# Side-chain changes in a nanobody against a Bacteroidota toxin

The target is a toxin from Bacteroidota: MPTRHEVQRFLDDFFVKYRIFDILFIERKNPKNAETLLRLEISTAKRRQIIEAISTDDYVEGPLADTLYQCGDMWFFGRNYHNHELYIKISMGRVNSNVLCISFHEAERTMEYPFKKSL

The starting nanobody, numbered sequentially along its chain: EVQLVESGGGLVKPGGSLRLSCAASGFTVSSRVMAWFRQAPGKEREFVSAILTNVNTLYADSVKGRFTISRDNAKNSLYLQMNSLRAEDTAVYYCAAYRYDWIRNKGVNDDLYWGQGTLVTVSS

In silico complex, binder last:
Amino acid sequence: MPTRHEVQRFLDDFFVKYRIFDILFIERKNPKNAETLLRLEISTAKRRQIIEAISTDDYVEGPLADTLYQCGDMWFFGRNYHNHELYIKISMGRVNSNVLCISFHEAERTMEYPFKKSL
Amino acid sequence: EVQLVESGGGLVKPGGSLRLSCAASGFTVSSRVMAWFRQAPGKEREFVSAILTNVNTLYADSVKGRFTISRDNAKNSLYLQMNSLRAEDTAVYYCAAYRYDWIRNKGVNDDLYWGQGTLVTVSS
């Protein structure tokens, strides 16, 4: 498991690359993503805002190697939106190309947040 | 009190080379994503190159293969080696550092520290 500092360095690099090359949403392989956007009435702009607000507190799991999309390591985060817990999977993507959002849908199981402060 | 000071700009003929430098103070260049941007007369500032904290480098398509970004941790400086220069490379070049820190990192933001720029003119 990475340290909080290692997750922060990933996010710093990810968001700079996102700013420069933009994000690509993988829709063909994840029908849940589109269904979530429709059901929760999440616009494309709001989806971007939710991803842009990810911090180390939101970390769930990863890095995990990806053999399907050839996009490098996958990193997993969770975000709450109007009492719905969203499961978000992102990657740096291919060299000199878009960063990727592979998953953006409601969590199907309770997620643990190793770096979130307990109340 | 982050400060970035660019140097090395000047007049160069097409096909020539130039090396830009950026001296940083108030932070360590290896601790942040560092970048070069440029702004041609009458155009918006555009991305040129970046070096990530994981040391990977990014290049705009227009400069890929001709420009090389690097940093020197001992001198706390960022560099841009520009080869095979073209007239369309004429611009003010800006050094930039991303302001991310763990307290303020709530997503993508436009907080960058900017240098004052150095003029590069590519002309016959």
């Amino acid at each position: 498991m990475p340290t909080r500092h290692e997750v922060q360095r990933f996010l710093d690099d990810f968001f700079v690359k996102y700013r420069i090359f933009d994000i690509l949403f993988i829709e063909r392989k994840n029908p849940k993503n589109a269904e979530t956007l429709l059901r929760l009435e999440i616009s494309t702009a709001k989806r971007r805002q939710i991803i842009e607000a990810i911090s180390t507190d939101d970390y769930v799991e990863g890095p995990l190697a990806d053999t399907l999309y050839q996009c490098g390591d996958m990193w997993f985060f969770g975000r709450n939106y109007h009492n719905h817990e969203l499961y978000i999977k992102i990657s740096m993507g291919r060299v000199n190309s878009n960063v990727l959002c592979i998953s953006f849908h409601e969590a199907e199981r309770t997620m643990e947040y190793p770096f979130k402060k307990s109340l | 009190e982050v400060q970035l000071v660019e140097s090395g700009g000047g007049l160069v003929k097409p096909g020539g080379s130039l090396r830009l430098s950026c001296a940083a103070s108030g932070f360590t260049v290896s601790s942040r994503v560092m970048a070069w941007f440029r702004q041609a007369p009458g155009k918006e500032r555009e991305f040129v190159s970046a070096i990530l904290t994981n040391v990977n480098t990014l290049y705009a398509d227009s400069v890929k293969g001709r420009f090389t970004i690097s940093r020197d941790n001992a001198k706390n400086s960022l560099y841009l080696q520009m080869n095979s220069l073209r007239a369309e490379d004429t611009a003010v070049y800006y050094c930039a550092a991303y302001r991310y820190d763990w307290i303020r990192n709530k997503g993508v933001n436009d907080d960058l520290y900017w240098g004052q720029g150095t003029l590069v003119t590519v002309s016959s």

Every statement about binding here comes from prediction, with structures and outcomes alike computed rather than measured.

## Serine in place of Asn54

Serine in place of Asn54, in the binder's CDR2, is a predicted gain for binding. The asparagine holds target Asp13 through a backbone hydrogen bond. Serine keeps that bond and adds one from its side chain, while binder Tyr100 comes to rest against target Gln8. A short hydroxyl is a good donor to a nearby carboxylate, which probably explains the gain. This mutant becomes the incumbent, the best design so far and the base for the next change.

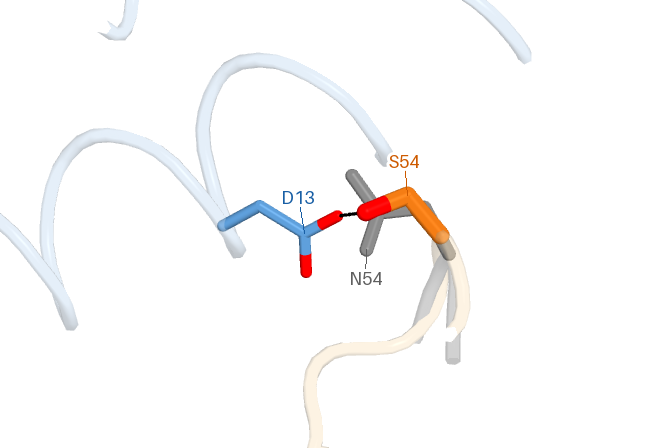
Serine in place of Asn54 beside target Asp13, with the old side chain gray, the new one orange and the target blue. Here and below, any dashes link polar atoms that lie close in one sampled model; the text counts only contacts that most of the models share.

## Leucine in place of Val108

With leucine in place of Val108, in CDR3, the binder is predicted to hold the target about as tightly as the incumbent does. Valine lies against target Tyr18, Arg19 and Glu52, whereas leucine meets only Arg19. The pose shifts, and binder Tyr100 leaves target Gln8. These lost contacts do not explain the level result. The incumbent keeps Val108.

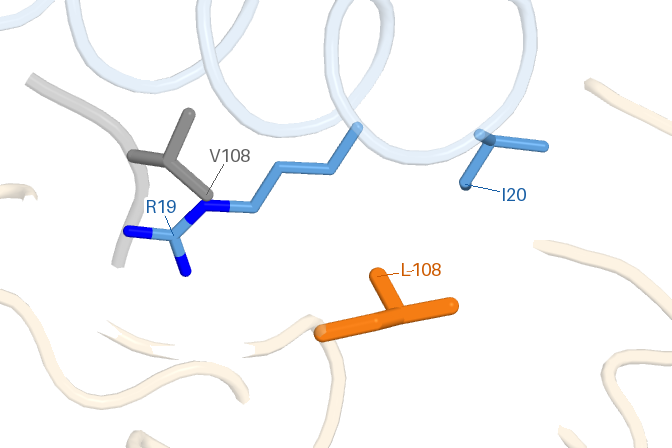
Leucine in place of Val108 near target Arg19 and Ile20, with the old binder laid onto the new pose.

## Arginine in place of Asn105 and leucine in place of Val108

By the model's reckoning, the mutant with arginine in place of Asn105 and leucine in place of Val108 is a stronger binder than the incumbent. In CDR3, Asn105 only grazes target Ser55, but the longer, positively charged arginine forms a salt bridge with target Asp12 and lies against Phe15. Binder Leu108 keeps valine's contact with target Arg19 and trades Tyr18 and Glu52 for Phe15.

Leucine alone makes little difference, so arginine seems to tip the balance. Whether it needs the leucine beside it is untested. Both changes pass into the incumbent.

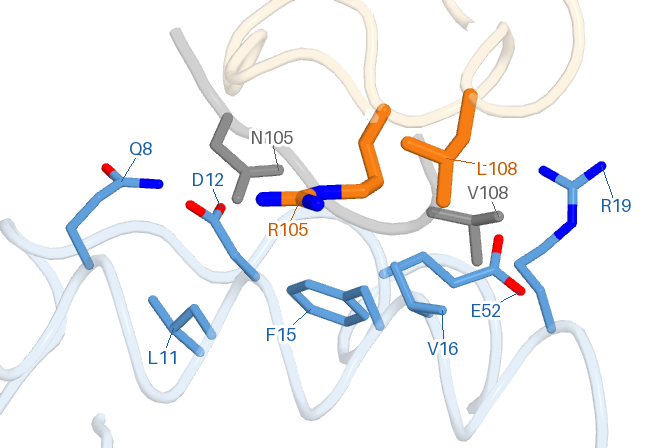
Arginine in place of Asn105 and leucine in place of Val108, with the old binder overlaid on the new pose, among target residues including Asp12, Phe15, Arg19 and Glu52.

## Glutamine in place of Asn109

Glutamine in place of Asn109, in CDR3, is a computed loss for binding. Asparagine rests against target Arg19 and hydrogen-bonds to it, while glutamine finds no lasting partner. Both carry an amide, so the likely difficulty is geometry: an extra methylene can carry the same group out of bonding position. Asn109 stays.

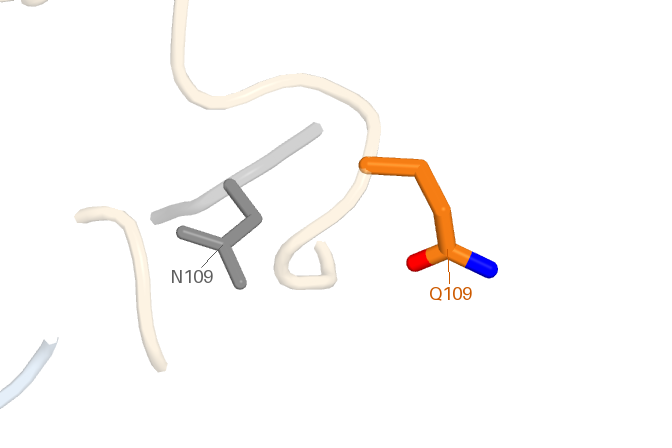
Glutamine in place of Asn109, with the old binder laid onto the new pose.

## Arginine in place of Trp102

With arginine in place of Trp102, in CDR3, the binder is expected to hold the target more loosely. Tryptophan leans on target Gln8, and arginine makes no stable contact. The pose shifts, bringing binder Ile103 against target Phe15, and binder Arg105 loses its salt bridge to target Asp12. The lost contacts need not be the cause, since another positive charge close to binder Arg104 and Arg105 may itself unsettle the loop. The incumbent keeps Trp102.

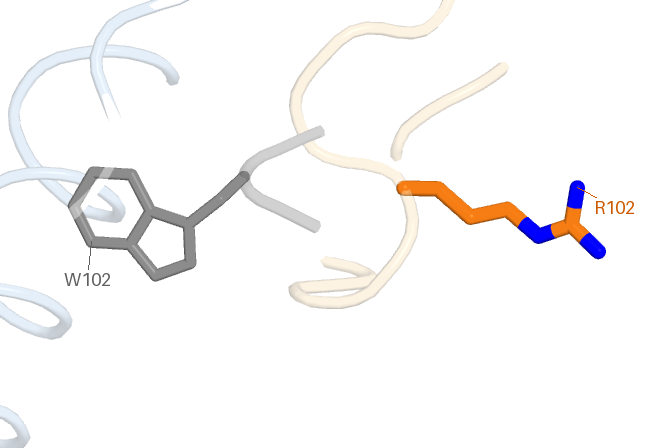
Arginine in place of Trp102, with the old binder superimposed on the new pose.

## Tyrosine in place of Leu58

By the model's reckoning, the mutant with tyrosine in place of Leu58 is a far weaker binder than the incumbent. This CDR2 leucine nestles against target Lys17 and Phe21, whose methylene chain and ring suit a nonpolar partner. The tyrosine mutant cannot be placed reliably on the target, so its contacts cannot be read. One plausible inference is that a long, rigid ring with a polar tip does not fit here. Leu58 is retained.

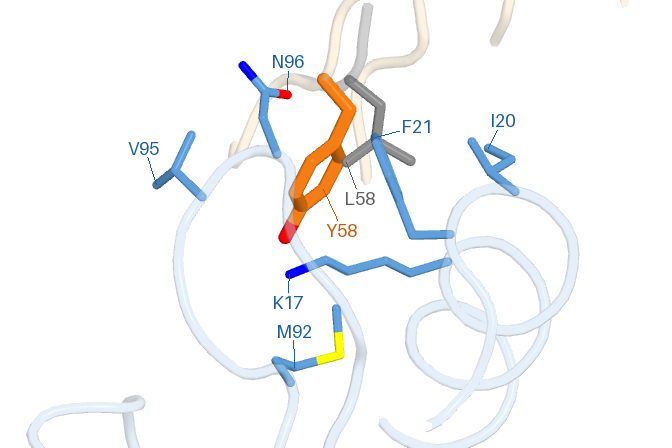
Tyrosine in place of Leu58, with target Lys17, Ile20, Phe21, Met92, Val95 and Asn96.

## Threonine in place of Trp102

Threonine in place of Trp102 is predicted to be roughly binding-neutral. Like arginine, threonine gives up the contact with target Gln8 and finds no steady replacement, and the salt bridge from binder Arg105 to target Asp12 again disappears. Because the same losses carry no clear penalty here, the arginine result more likely reflects its charge, its length or the shifted pose. Trp102 remains in the incumbent.

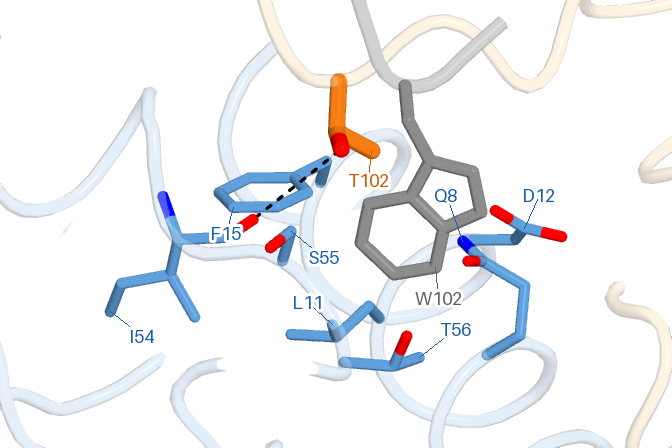
Threonine in place of Trp102, with target residues including Gln8, Leu11, Asp12 and Phe15.

## Threonine in place of Tyr100

With threonine in place of Tyr100, in CDR3, the binder is predicted to grip the target more tightly. Tyrosine presses on target Asp12, which threonine only brushes, but the pose shifts and the neighbours find new partners. Binder Asp101 gains a backbone hydrogen bond to target Asp12, and binder Trp102 moves from target Gln8 onto Phe15 and Val16. Binder Arg105 loses its salt bridge to target Asp12.

Removing the bulky ring appears to let the loop settle with its tryptophan on a more hydrophobic surface. A change can therefore matter mostly through what it allows other residues to do. Thr100 joins the incumbent.

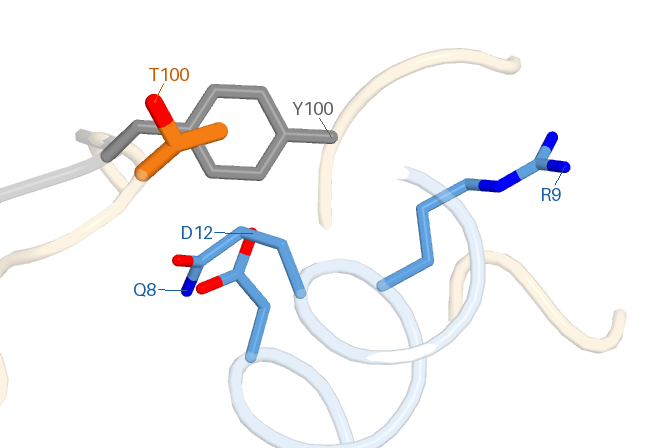
Threonine in place of Tyr100, with target Gln8, Arg9 and Asp12.

## Phenylalanine in place of Tyr59

By the model's reckoning, the mutant with phenylalanine in place of Tyr59 is about as good a binder as the incumbent. Either residue at this CDR2 position makes a backbone hydrogen bond to target Asn96, which presumably has no need of the ring's hydroxyl. Binder Asp101 loses its backbone bond to target Asp12 without evident cost. The incumbent keeps Tyr59.

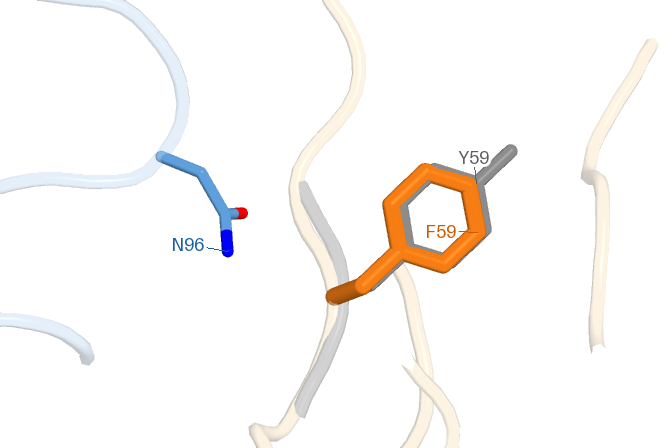
Phenylalanine in place of Tyr59, beside target Asn96.

## Histidine in place of Leu108

Histidine in place of Leu108 is computed to be about neutral for binding. Both residues lie against target Arg19, and histidine adds a backbone hydrogen bond to it that brings no clear benefit. Together with the earlier exchange of valine for leucine, this suggests a fairly tolerant position. Leu108 stays.

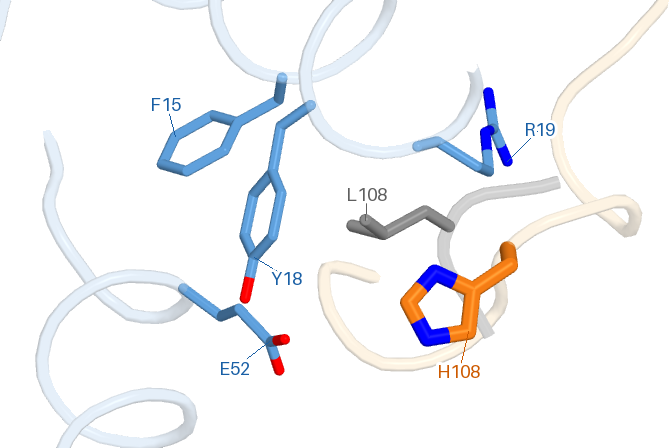
Histidine in place of Leu108, with target Phe15, Tyr18, Arg19 and Glu52.

## Tryptophan in place of Ile103

With tryptophan in place of Ile103, in CDR3, the modelled binder holds the target more tightly. Isoleucine reaches only target Phe15. Tryptophan spreads across target Leu11, Asp12 and Phe15 and hydrogen-bonds to the backbone of Glu52. Elsewhere, binder Asp110 gains a salt bridge with target Arg19, a pairing also present in the starting design.

The indole seems to suit this site because it combines a broad nonpolar face with an NH donor. Trp103 is carried forward.

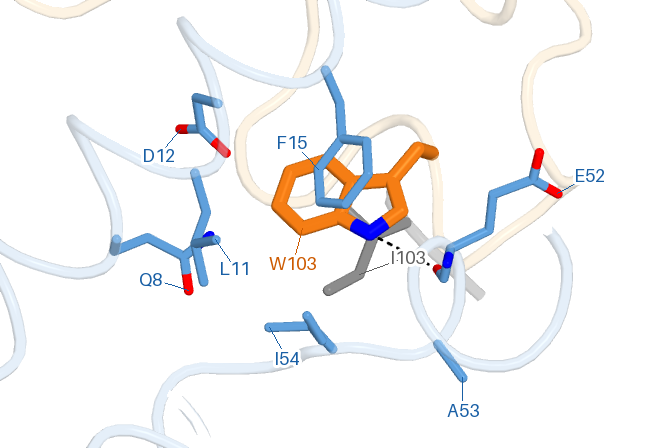
Tryptophan in place of Ile103, with target residues including Leu11, Asp12, Phe15 and Glu52.

## Lysine in place of Trp103

By the model's reckoning, the mutant with lysine in place of Trp103 is a weaker binder than the incumbent. Lysine keeps none of the indole's contacts and settles nowhere on the target, despite the acidic residues in this patch. Binder Thr100, Trp102 and Arg104 also lose their packing against target Gln8, Val16 and Ser55, respectively. A flexible, charged chain is probably a poor substitute for a flat ring that helps seat the loop. Trp103 stays.

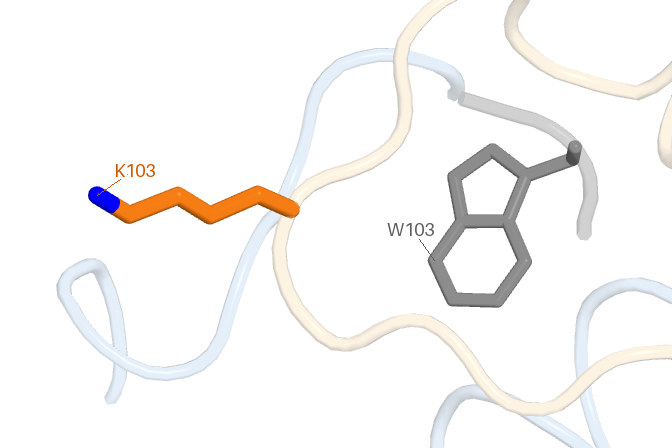
Lysine in place of Trp103, with the old binder laid onto the new pose.

## Isoleucine in place of Tyr98 and lysine in place of Asp110

Isoleucine in place of Tyr98 together with lysine in place of Asp110, both in CDR3, is a large predicted loss for binding. Isoleucine still meets target Val16, as tyrosine does. Lysine gives up aspartate's salt bridge with target Arg19 and has no steady contact of its own. Farther away, binder Val33 and Thr53 no longer pack against target Asp13, and binder Thr100 leaves target Gln8.

Reversing a charge opposite an arginine is a natural suspect, but losing the aromatic ring could also disturb the interface, and neither change is tested alone. Neither is kept.

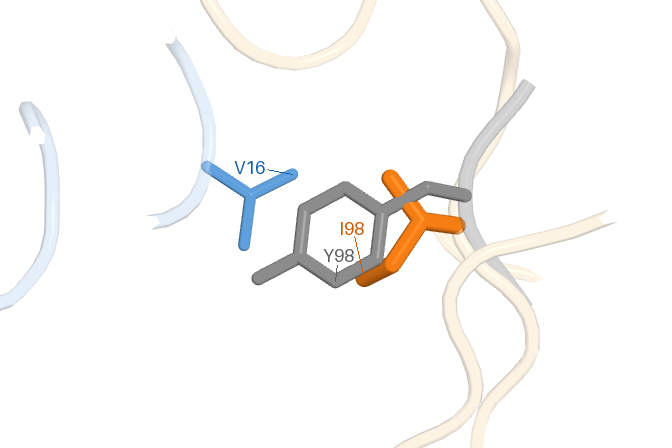
Isoleucine in place of Tyr98, beside target Val16.

## Glutamate in place of Trp103

With glutamate in place of Trp103, the binder is expected to hold the target more loosely. The indole's packing and hydrogen bond vanish, and glutamate forms nothing stable instead. Binder Thr100 parts from target Gln8, and binder Trp102 from target Val16 and Arg19. Repulsion from target Asp12 and Glu52 may contribute, but since lysine also fares worse, the missing ring is the simpler explanation. The incumbent is unchanged.

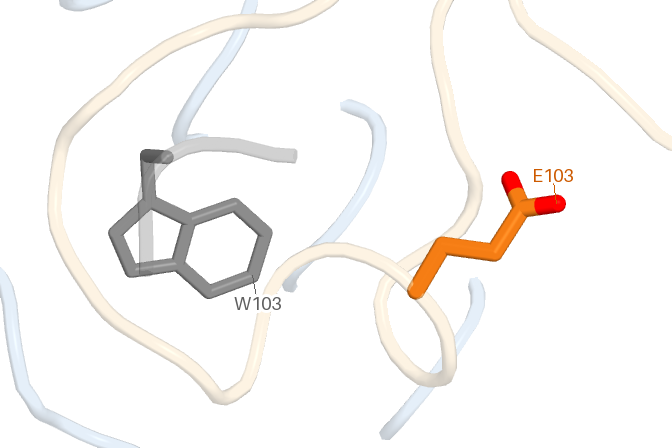
Glutamate in place of Trp103, with the old binder overlaid on the new pose.

## Leucine in place of Trp103

By the model's reckoning, the mutant with leucine in place of Trp103 is a weaker binder than the incumbent. Like the original isoleucine, leucine reaches only target Phe15. Binder Leu108 gains packing against target Arg19, but binder Thr100, Trp102 and Arg104 lose theirs against target Gln8, Val16 and Ser55. Hydrophobic character alone appears insufficient here, although these mutants do not separate the value of the indole's breadth from that of its hydrogen bond. Trp103 is retained.

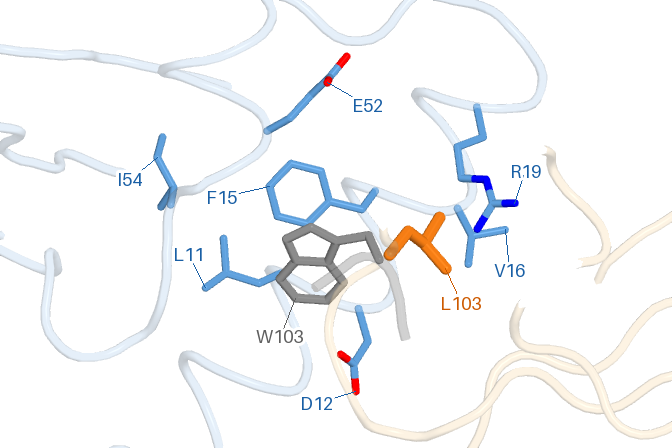
Leucine in place of Trp103, with target residues including Leu11, Asp12, Phe15 and Glu52.

## The final design and what the target favors

The best design in the series carries Ser54, Thr100, Trp103, Arg105 and Leu108. It is predicted to bind far better than the start, and its interface is modelled with confidence.

Its sequence is: EVQLVESGGGLVKPGGSLRLSCAASGFTVSSRVMAWFRQAPGKEREFVSAILTSVNTLYADSVKGRFTISRDNAKNSLYLQMNSLRAEDTAVYYCAAYRTDWWRRKGLNDDLYWGQGTLVTVSS

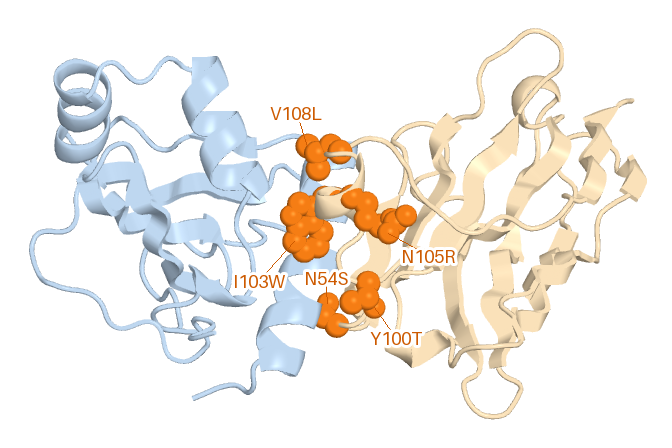
The whole final complex, with the target pale blue, the binder pale orange and the side chains that differ from the start as orange spheres.

Around CDR2, the predictions favor small hydroxyl residues, binder Thr53 and Ser54, that hydrogen-bond to target Asp13 through both backbone and side chain. Nonpolar packing adjoins this polar anchor: binder Val33, Leu52 and Tyr98 cover target Val16, and the binder's framework Phe47 meets target Ile20. Against target Lys17 and Phe21, leucine at binder position 58 is strongly preferred to tyrosine. Binder position 59 reaches target Asn96 through a backbone bond and accepts either tyrosine or phenylalanine.

In CDR3, they favor threonine over tyrosine at position 100, apparently so that binder Trp102 can lie on target Phe15 and Val16. Binder position 103 does best with tryptophan, spanning target Leu11, Asp12 and Phe15 and bonding to the Glu52 backbone. Binder Arg104 adds contacts with target Ala53 and Ser55, and binder Asp110 supplies a negative charge opposite target Arg19. Binder Arg105 is favored alongside Leu108, although its salt bridge is absent from the final interface, and position 108 itself tolerates some variety.

The changes to avoid in the binder, according to the predictions, are tyrosine at 58, arginine at 102, charged or smaller aliphatic side chains at 103, the longer amide at 109, and isoleucine at 98 combined with lysine at 110.